# A minibinder at the surface of a glutaredoxin

The starting design is an 89-residue minibinder that lays its strands against loops and helices of a glutaredoxin family protein from Betaproteobacteria. Every structure and outcome described here is computed, not measured.

Target sequence: MTLTLLTRAYCHLCEEMRDALAPIAAAHGAAVVEVDVDADAALEARWGDLVPVLLLGDPACGVEVCHYVLDRGRAEAVLRADRLAGGAEIR

Starting binder: QSYELEFIDEEGNDVVMYYAQGIAHFPVREPNGDTYIAQFRVRDDELVDPSYYARVRGRVRPLSEEEERRLLEYAERVFRELLRRIRAQ

Computed backbone of the complex, before any changes:
């Protein structure tokens, strides 16, 4: 399961969201991929004014979880739902 | 709750102040497409903890101290007006 964190350079809120997200992602075994919105014109046009943005899935078609400030409850909820979507639970 | 104030200033810049979740995001887009951005946390109706950058032809650079000072002064004026409108509702 993969979370995408859209960031850019010179962004204090991006540092804060990264730091807040790291323990939550670790607790759920989730990978966090950081993507620089300024490296892709389509991403910048769509998300540039909302950075930092947390997406569930691929930046091209991922679903927004939150922006500006980490919504911990929503982040944990999407991580729990994604684990269950993988089928039978593993003990 | 989210709020915004958008206008074209006397120099023709497209100016927007977004305010949500205790964050003020302030892009100023010049007619040539260059954009100057400041982003702040809001505490006690004050703009604090700024981040500043410019986006020029798809590339991001830091602002000079003079650019930061001018953008901060502008953001403060626009934010005061935004707050005034929010509270007049």
């Amino acid at each position: 399961m993969t979370l995408t964190l859209l960031t850019r350079a010179y962004c204090h809120l991006c540092e804060e969201m990264r730091d807040a997200l790291a323990p939550i992602a670790a607790a759920h075994g989730a990978a966090v991929v950081e993507v620089d919105v300024d490296a892709d014109a389509a991403l910048e046009a769509r998300w540039g004014d909302l950075v930092p943005v947390l997406l569930l899935g691929d930046p091209a078609c991922g679903v927004e979880v939150c922006h500006y400030v980490l919504d911990r409850g929503r982040a944990e909820a999407v991580l729990r739902a994604d684990r269950l979507a993988g089928g039978a639970e593993i003990r | 709750q989210s709020y915004e104030l958008e206008f074209i200033d006397e120099e023709g810049n497209d100016v927007v102040m977004y305010y949500a979740q205790g964050i003020a995001h302030f892009p100023v887009r010049e007619p040539n497409g260059d954009t100057y951005i400041a982003q702040f946390r809001v505490r006690d109706d004050e703009l604090v903890d700024p981040s500043y950058y410019a986006r020029v032809r798809g590339r991001v650079r830091p602002l000079s101290e003079e650019e930061e000072r001018r953008l901060l002064e502008y953001a403060e004026r626009v934010f005061r007006e935004l707050l005034r409108r929010i509270r007049a509702q």

Binder I23 rests against target L13, Y68 and V69, while binder Q39 touches L13 and hydrogen-bonds to the target's V51 backbone. Binder Y18 and H25 meet target D49. Salt bridges join binder R41 to target E16, and binder R55 to target D38 and E44. Binder P50 and S51 hydrogen-bond to target H12, and binder Y53, V60 and P62 gather around target Y10.

Each trial mutates the baseline, the best binder so far.

## 1. What do Q21Y, H25F and P50A do?

The modelled interface deteriorates sharply. The original residues hydrogen-bond to target H67, D49 and H12, respectively. The variant cannot be placed reliably, so its contacts are unknown and no single mutation can be blamed.

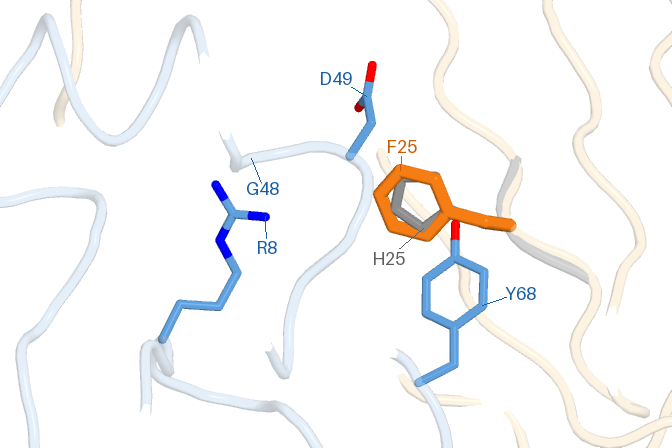
H25F laid onto the baseline pose, with the old side chain gray, the new one orange and target R8, G48, D49 and Y68 blue. Here and below, any dashes link polar atoms that lie close in one sampled model; a bond that most other predictions lack is treated as absent in the text.

## 2. How does R55K fare?

The modelled interface deteriorates. Arginine bridges target D38 and E44, whereas lysine keeps only E44. Since the charge is unchanged, arginine's reach and broad guanidinium group probably matter.

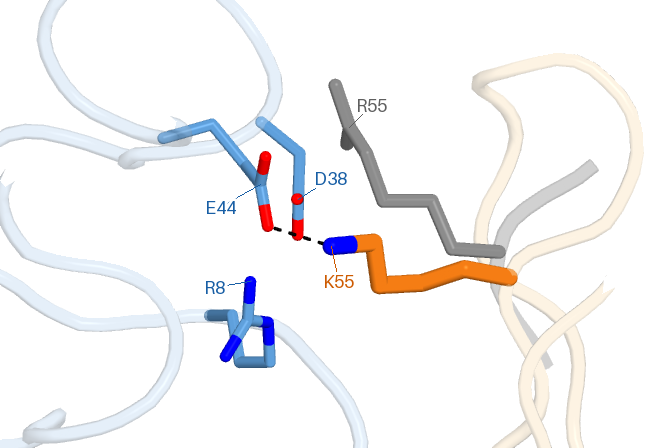
R55K beside target R8, D38 and E44.

## 3. What follows from Y18D, H25I, P27N and R55S?

A large deterioration of the modelled interface follows, leaving no dependable pose. Plausibly, the new aspartate repels target D49, isoleucine cannot replace histidine's hydrogen bond to it, and serine forfeits arginine's salt bridges.

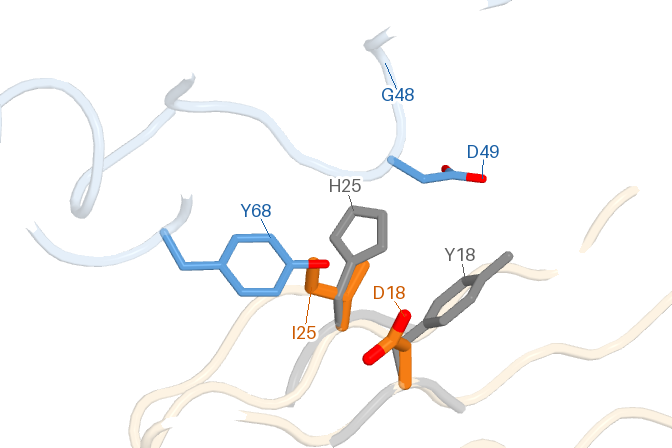
H25I and Y18D on the baseline pose, near target G48, D49 and Y68.

## 4. What about Y18R, H25F, R41K and Y53S?

The modelled interface improves, and all four mutations enter the baseline. Binder R18 adds a salt bridge to target D49, which F25 touches without histidine's hydrogen bond. Binder K41 keeps the bridge to target E16 and also touches L13. Binder S53 retains target Y10 but releases R8, and binder Q21 gains another hydrogen bond to target H67. The new charge pair may explain the gain, though it is not isolated.

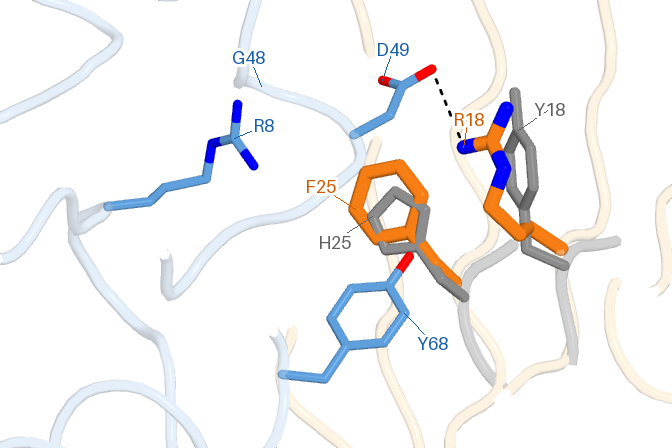
H25F and Y18R with target R8, G48, D49 and Y68.

## 5. How do R18Q, Q39F, Y52A and R55L fare?

The modelled interface deteriorates greatly, and the binder's placement becomes uncertain. Neutral residues cannot supply the two arginines' salt bridges, and phenylalanine's side chain cannot hydrogen-bond to the target's V51 backbone. Any of these could contribute, while binder Y52 has only a glancing contact with target Y10 to lose.

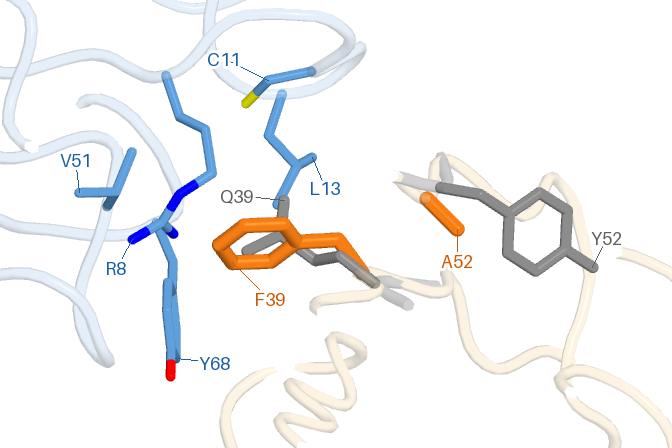
Q39F and Y52A on the baseline pose, near target R8, L13, V51 and Y68.

## 6. What comes of P27Y, P50F and R55Y?

The modelled interface deteriorates severely, with no trustworthy pose to inspect. Tyrosine lacks the charge that pairs with target D38 and E44, and replacing two prolines might alter the binder's backbone, including the loop that meets target H12.

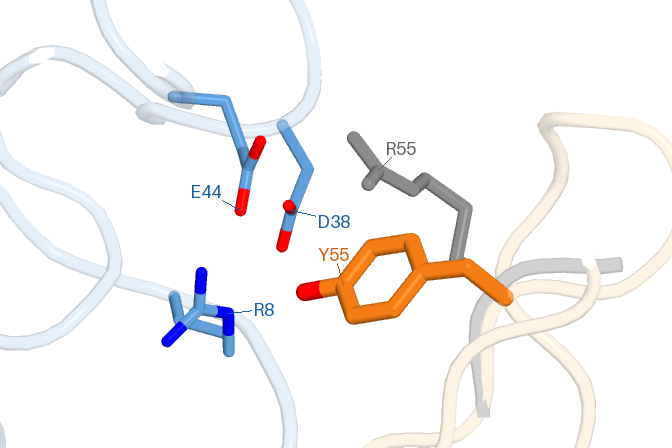
R55Y on the baseline pose, beside target R8, D38 and E44.

## 7. What do S2E, E4A and Q21Y do?

Together they improve the modelled interface and are carried forward. Binder E2 gains a hydrogen bond to target H67, and binder Y21 packs against that histidine in place of glutamine's hydrogen bonds. Binder A20 and F25 now touch target Y68, while position 4 still makes no lasting contact. Fuller coverage of these two target rings may be the benefit.

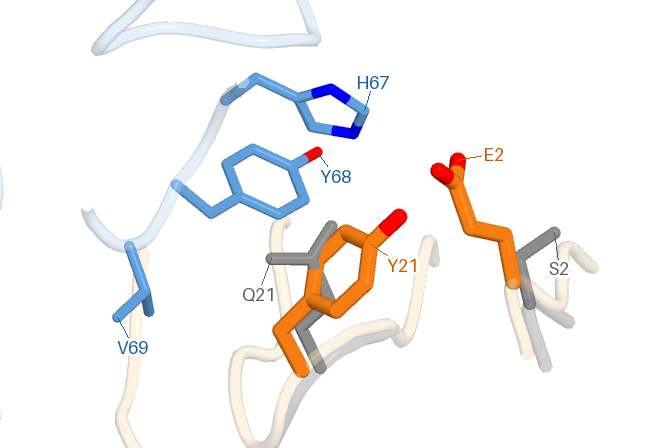
Q21Y and S2E with target H67, Y68 and V69.

## 8. What happens with R18Y, F25Q, P27R and S53Y?

The modelled interface deteriorates. Target D49 gains hydrogen bonds from binder Y18 and Q25 and a salt bridge from R27, but loses its bridges to binder R18 and R29. Binder Y53 reaches target R8 again, while binder E2 and A20 release target H67 and Y68. The losses apparently outweigh the gains.

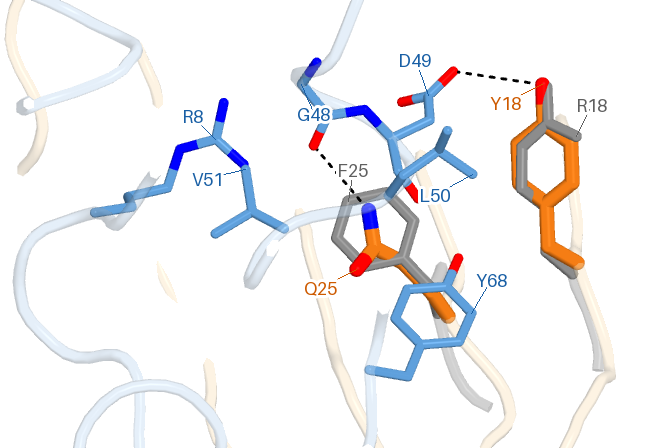
F25Q and R18Y near target D49, L50 and Y68.

## 9. How do E2K, F25Y and V60M fare?

This set makes the modelled interface deteriorate. Lysine loses glutamate's hydrogen bond to target H67, a possible cause. Tyrosine adds hydrogen bonds to target R8 and the G48 backbone, and methionine keeps valine's contacts with target Y10 and D38. New hydrogen bonds do not guarantee a gain.

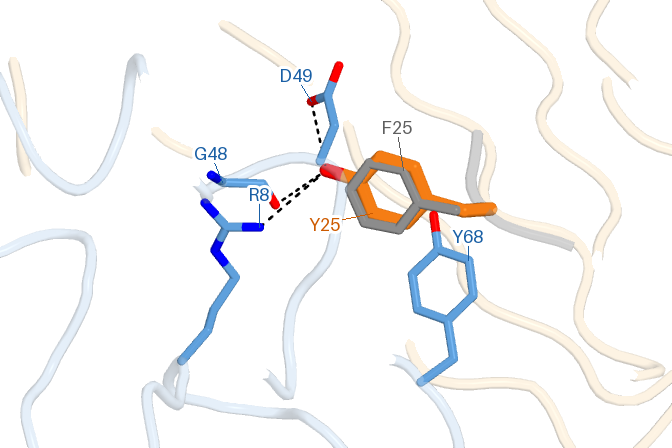
F25Y among target R8, G48, D49 and Y68.

## 10. What about F25M, S53M and P62E?

The modelled interface holds about level, so the baseline stays. Binder M25 still touches target D49 and Y68, and binder M53 and E62 retain target Y10. M53 gains target R8 as binder I37 loses it, and binder R29 drops its bridge to D49. The largely preserved packing may explain the tolerance.

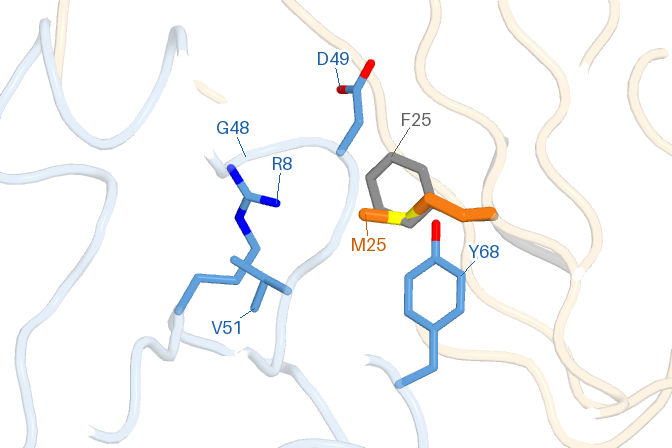
F25M near target D49, V51 and Y68.

## 11. What follows from F25R, S51L and P62I?

The modelled interface deteriorates steeply, and no convincing pose emerges. Leucine adds bulk and removes a hydroxyl where serine hydrogen-bonds to the target's H12 backbone. That could be costly, but the changes facing target Y68 and Y10 cannot be ruled out.

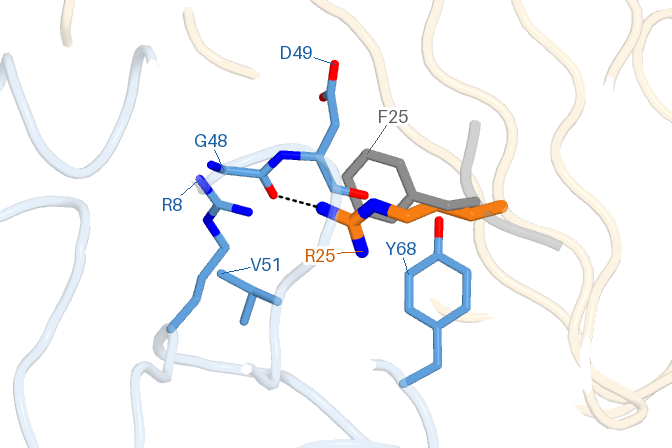
F25R with target R8, D49 and Y68.

## 12. What does P50A do alone?

It leaves the modelled interface essentially unchanged and is not kept. The backbone hydrogen bond to target H12 fades to a faint contact, suggesting that this bond is dispensable.

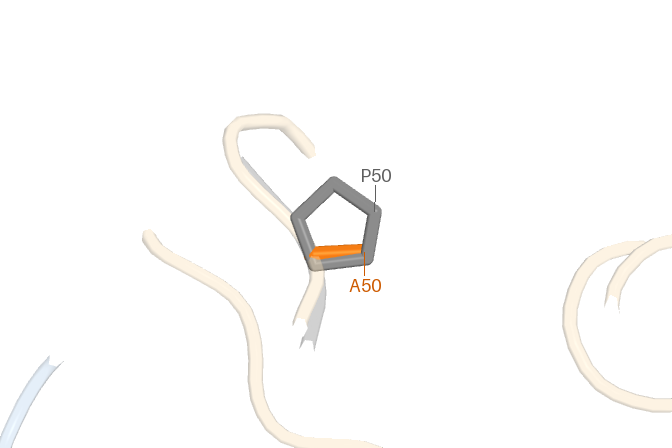
P50A, with no target residue near enough to draw.

## 13. How do A20V, Y21H, R55N and R61Y fare?

The modelled interface deteriorates markedly. Asparagine replaces the salt bridge to target D38 with a hydrogen bond. Target H67 loses its tyrosine packing and its bond to binder E2. Both sites are likelier culprits than binder positions 20 and 61, whose contacts change little.

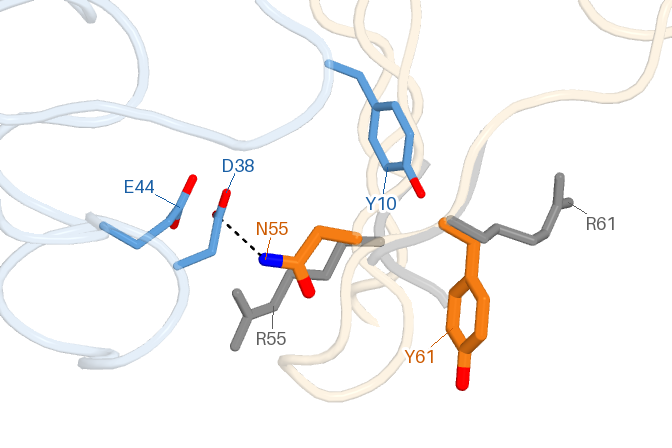
R55N and R61Y beside target Y10, D38 and E44.

## 14. What comes of R29K, K41L, D49E and R61D?

The modelled interface deteriorates heavily, and the new contacts cannot be read. Leucine cannot keep lysine's salt bridge to target E16. The binder's own D49, which hydrogen-bonds to target H12, already lies near E16, so lengthening it to glutamate might add repulsion.

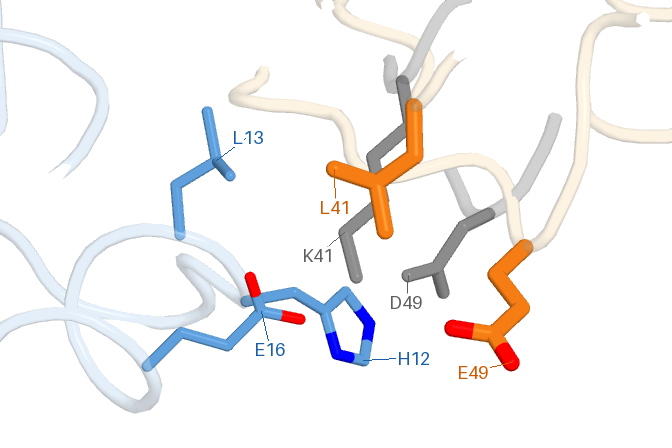
Binder K41L and D49E near target H12, L13 and E16.

## 15. What happens with R18N, Y21H, P50N and R55Y?

A severe deterioration of the modelled interface leaves the pose unresolved. The variant removes the charges paired with target D49 and D38, a plausible cause, though it also alters the partners of target H67 and H12.

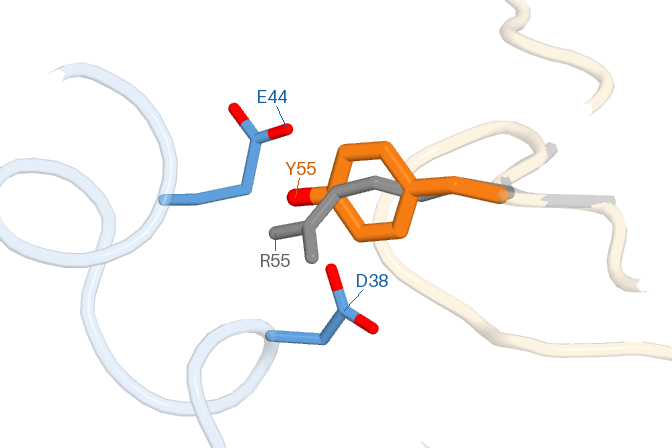
R55Y on the baseline pose, with target D38 and E44.

## 16. What do F25L, K41R and S51Y do?

The modelled interface deteriorates sharply. Leucine and arginine preserve their predecessors' contacts. Tyrosine hydrogen-bonds to target H12, but serine's bond to its backbone disappears, as does the bond from binder P50. Bulk at position 51 is a suspect, although these modest shifts do not fully explain so large a decline.

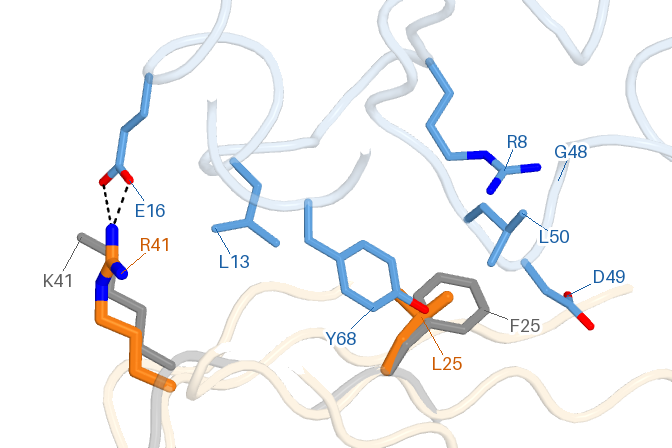
F25L and K41R near target L13, E16, D49 and Y68.

## 17. What does P27R do alone?

The modelled interface improves, and P27R joins the baseline. Where proline only grazes target D49, arginine packs against it and forms a salt bridge. Binder R18 and R29 give up their bridges to D49, and R18 gains contact with target L50. Position 27 may offer a better approach to the aspartate, a benefit presumably masked by the accompanying mutations in trial 8.

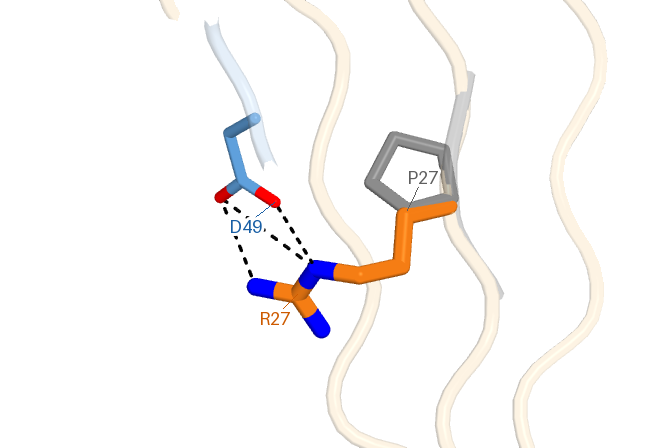
P27R beside target D49.

## 18. How does P62K fare?

The modelled interface scarcely changes, and proline stays. Lysine touches target Y10 as proline does, suggesting little preference between them here.

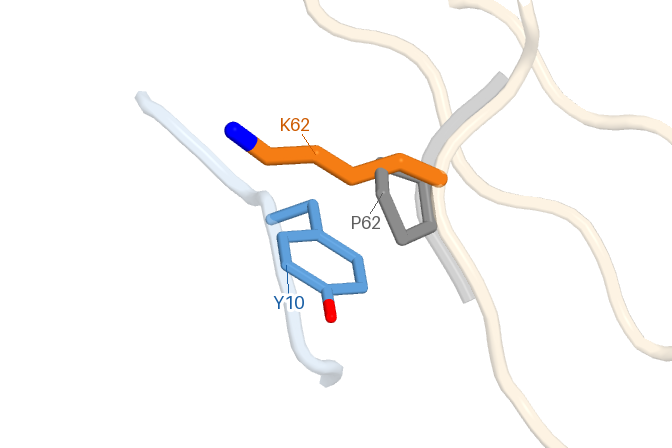
P62K beside target Y10.

## 19. What about F25N?

The modelled interface remains about as it was, so phenylalanine is retained. Asparagine keeps contact with target Y68 and trades packing against target D49 for a hydrogen bond to its backbone, while binder R27 loses its packing there. These changes may roughly cancel.

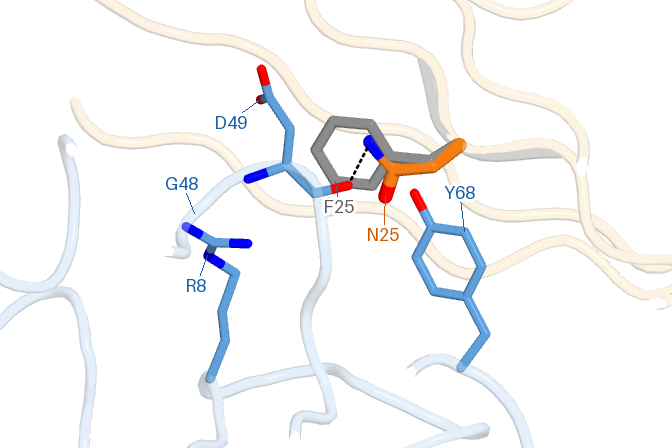
F25N among target R8, G48, D49 and Y68.

## What this target wants from a binder

The best design comes from trial 17 and carries S2E, E4A, Y18R, Q21Y, H25F, P27R, R41K and Y53S. Its interface is confidently predicted and greatly improved over the starting model.

Final binder: QEYALEFIDEEGNDVVMRYAYGIAFFRVREPNGDTYIAQFKVRDDELVDPSYSARVRGRVRPLSEEEERRLLEYAERVFRELLRRIRAQ

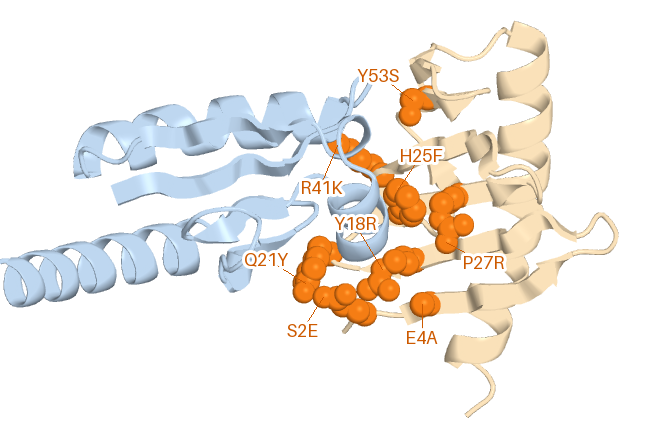
The final complex, with the target pale blue, the binder pale orange and side chains that differ from the start as orange spheres.

The predictions favor well-placed positive side chains facing the target's acids: binder R27 at target D49, binder R29 at target E44, and binder K41 at target E16. P27R is the only gain traced to a single mutation. They also favor keeping binder R55. Although it is not among the final model's steady contacts, every variant replacing it deteriorates, even with lysine alone.

Binder I23 supplies hydrophobic packing against target L13, Y68 and V69, and binder Q39 bonds to the target's V51 backbone, though neither is tested alone. The favored design meets target H67 with an acceptor at position 2 and tyrosine at 21, and target Y10 with compact residues at 53, 60 and 62. Lysine is also tolerated at 62, as are alanine at 50 and asparagine at 25.

With less certainty, because the mutations come in groups, the predictions discourage bulky residues at binder position 51, lysine at 2, and an acid at 18 opposite target D49.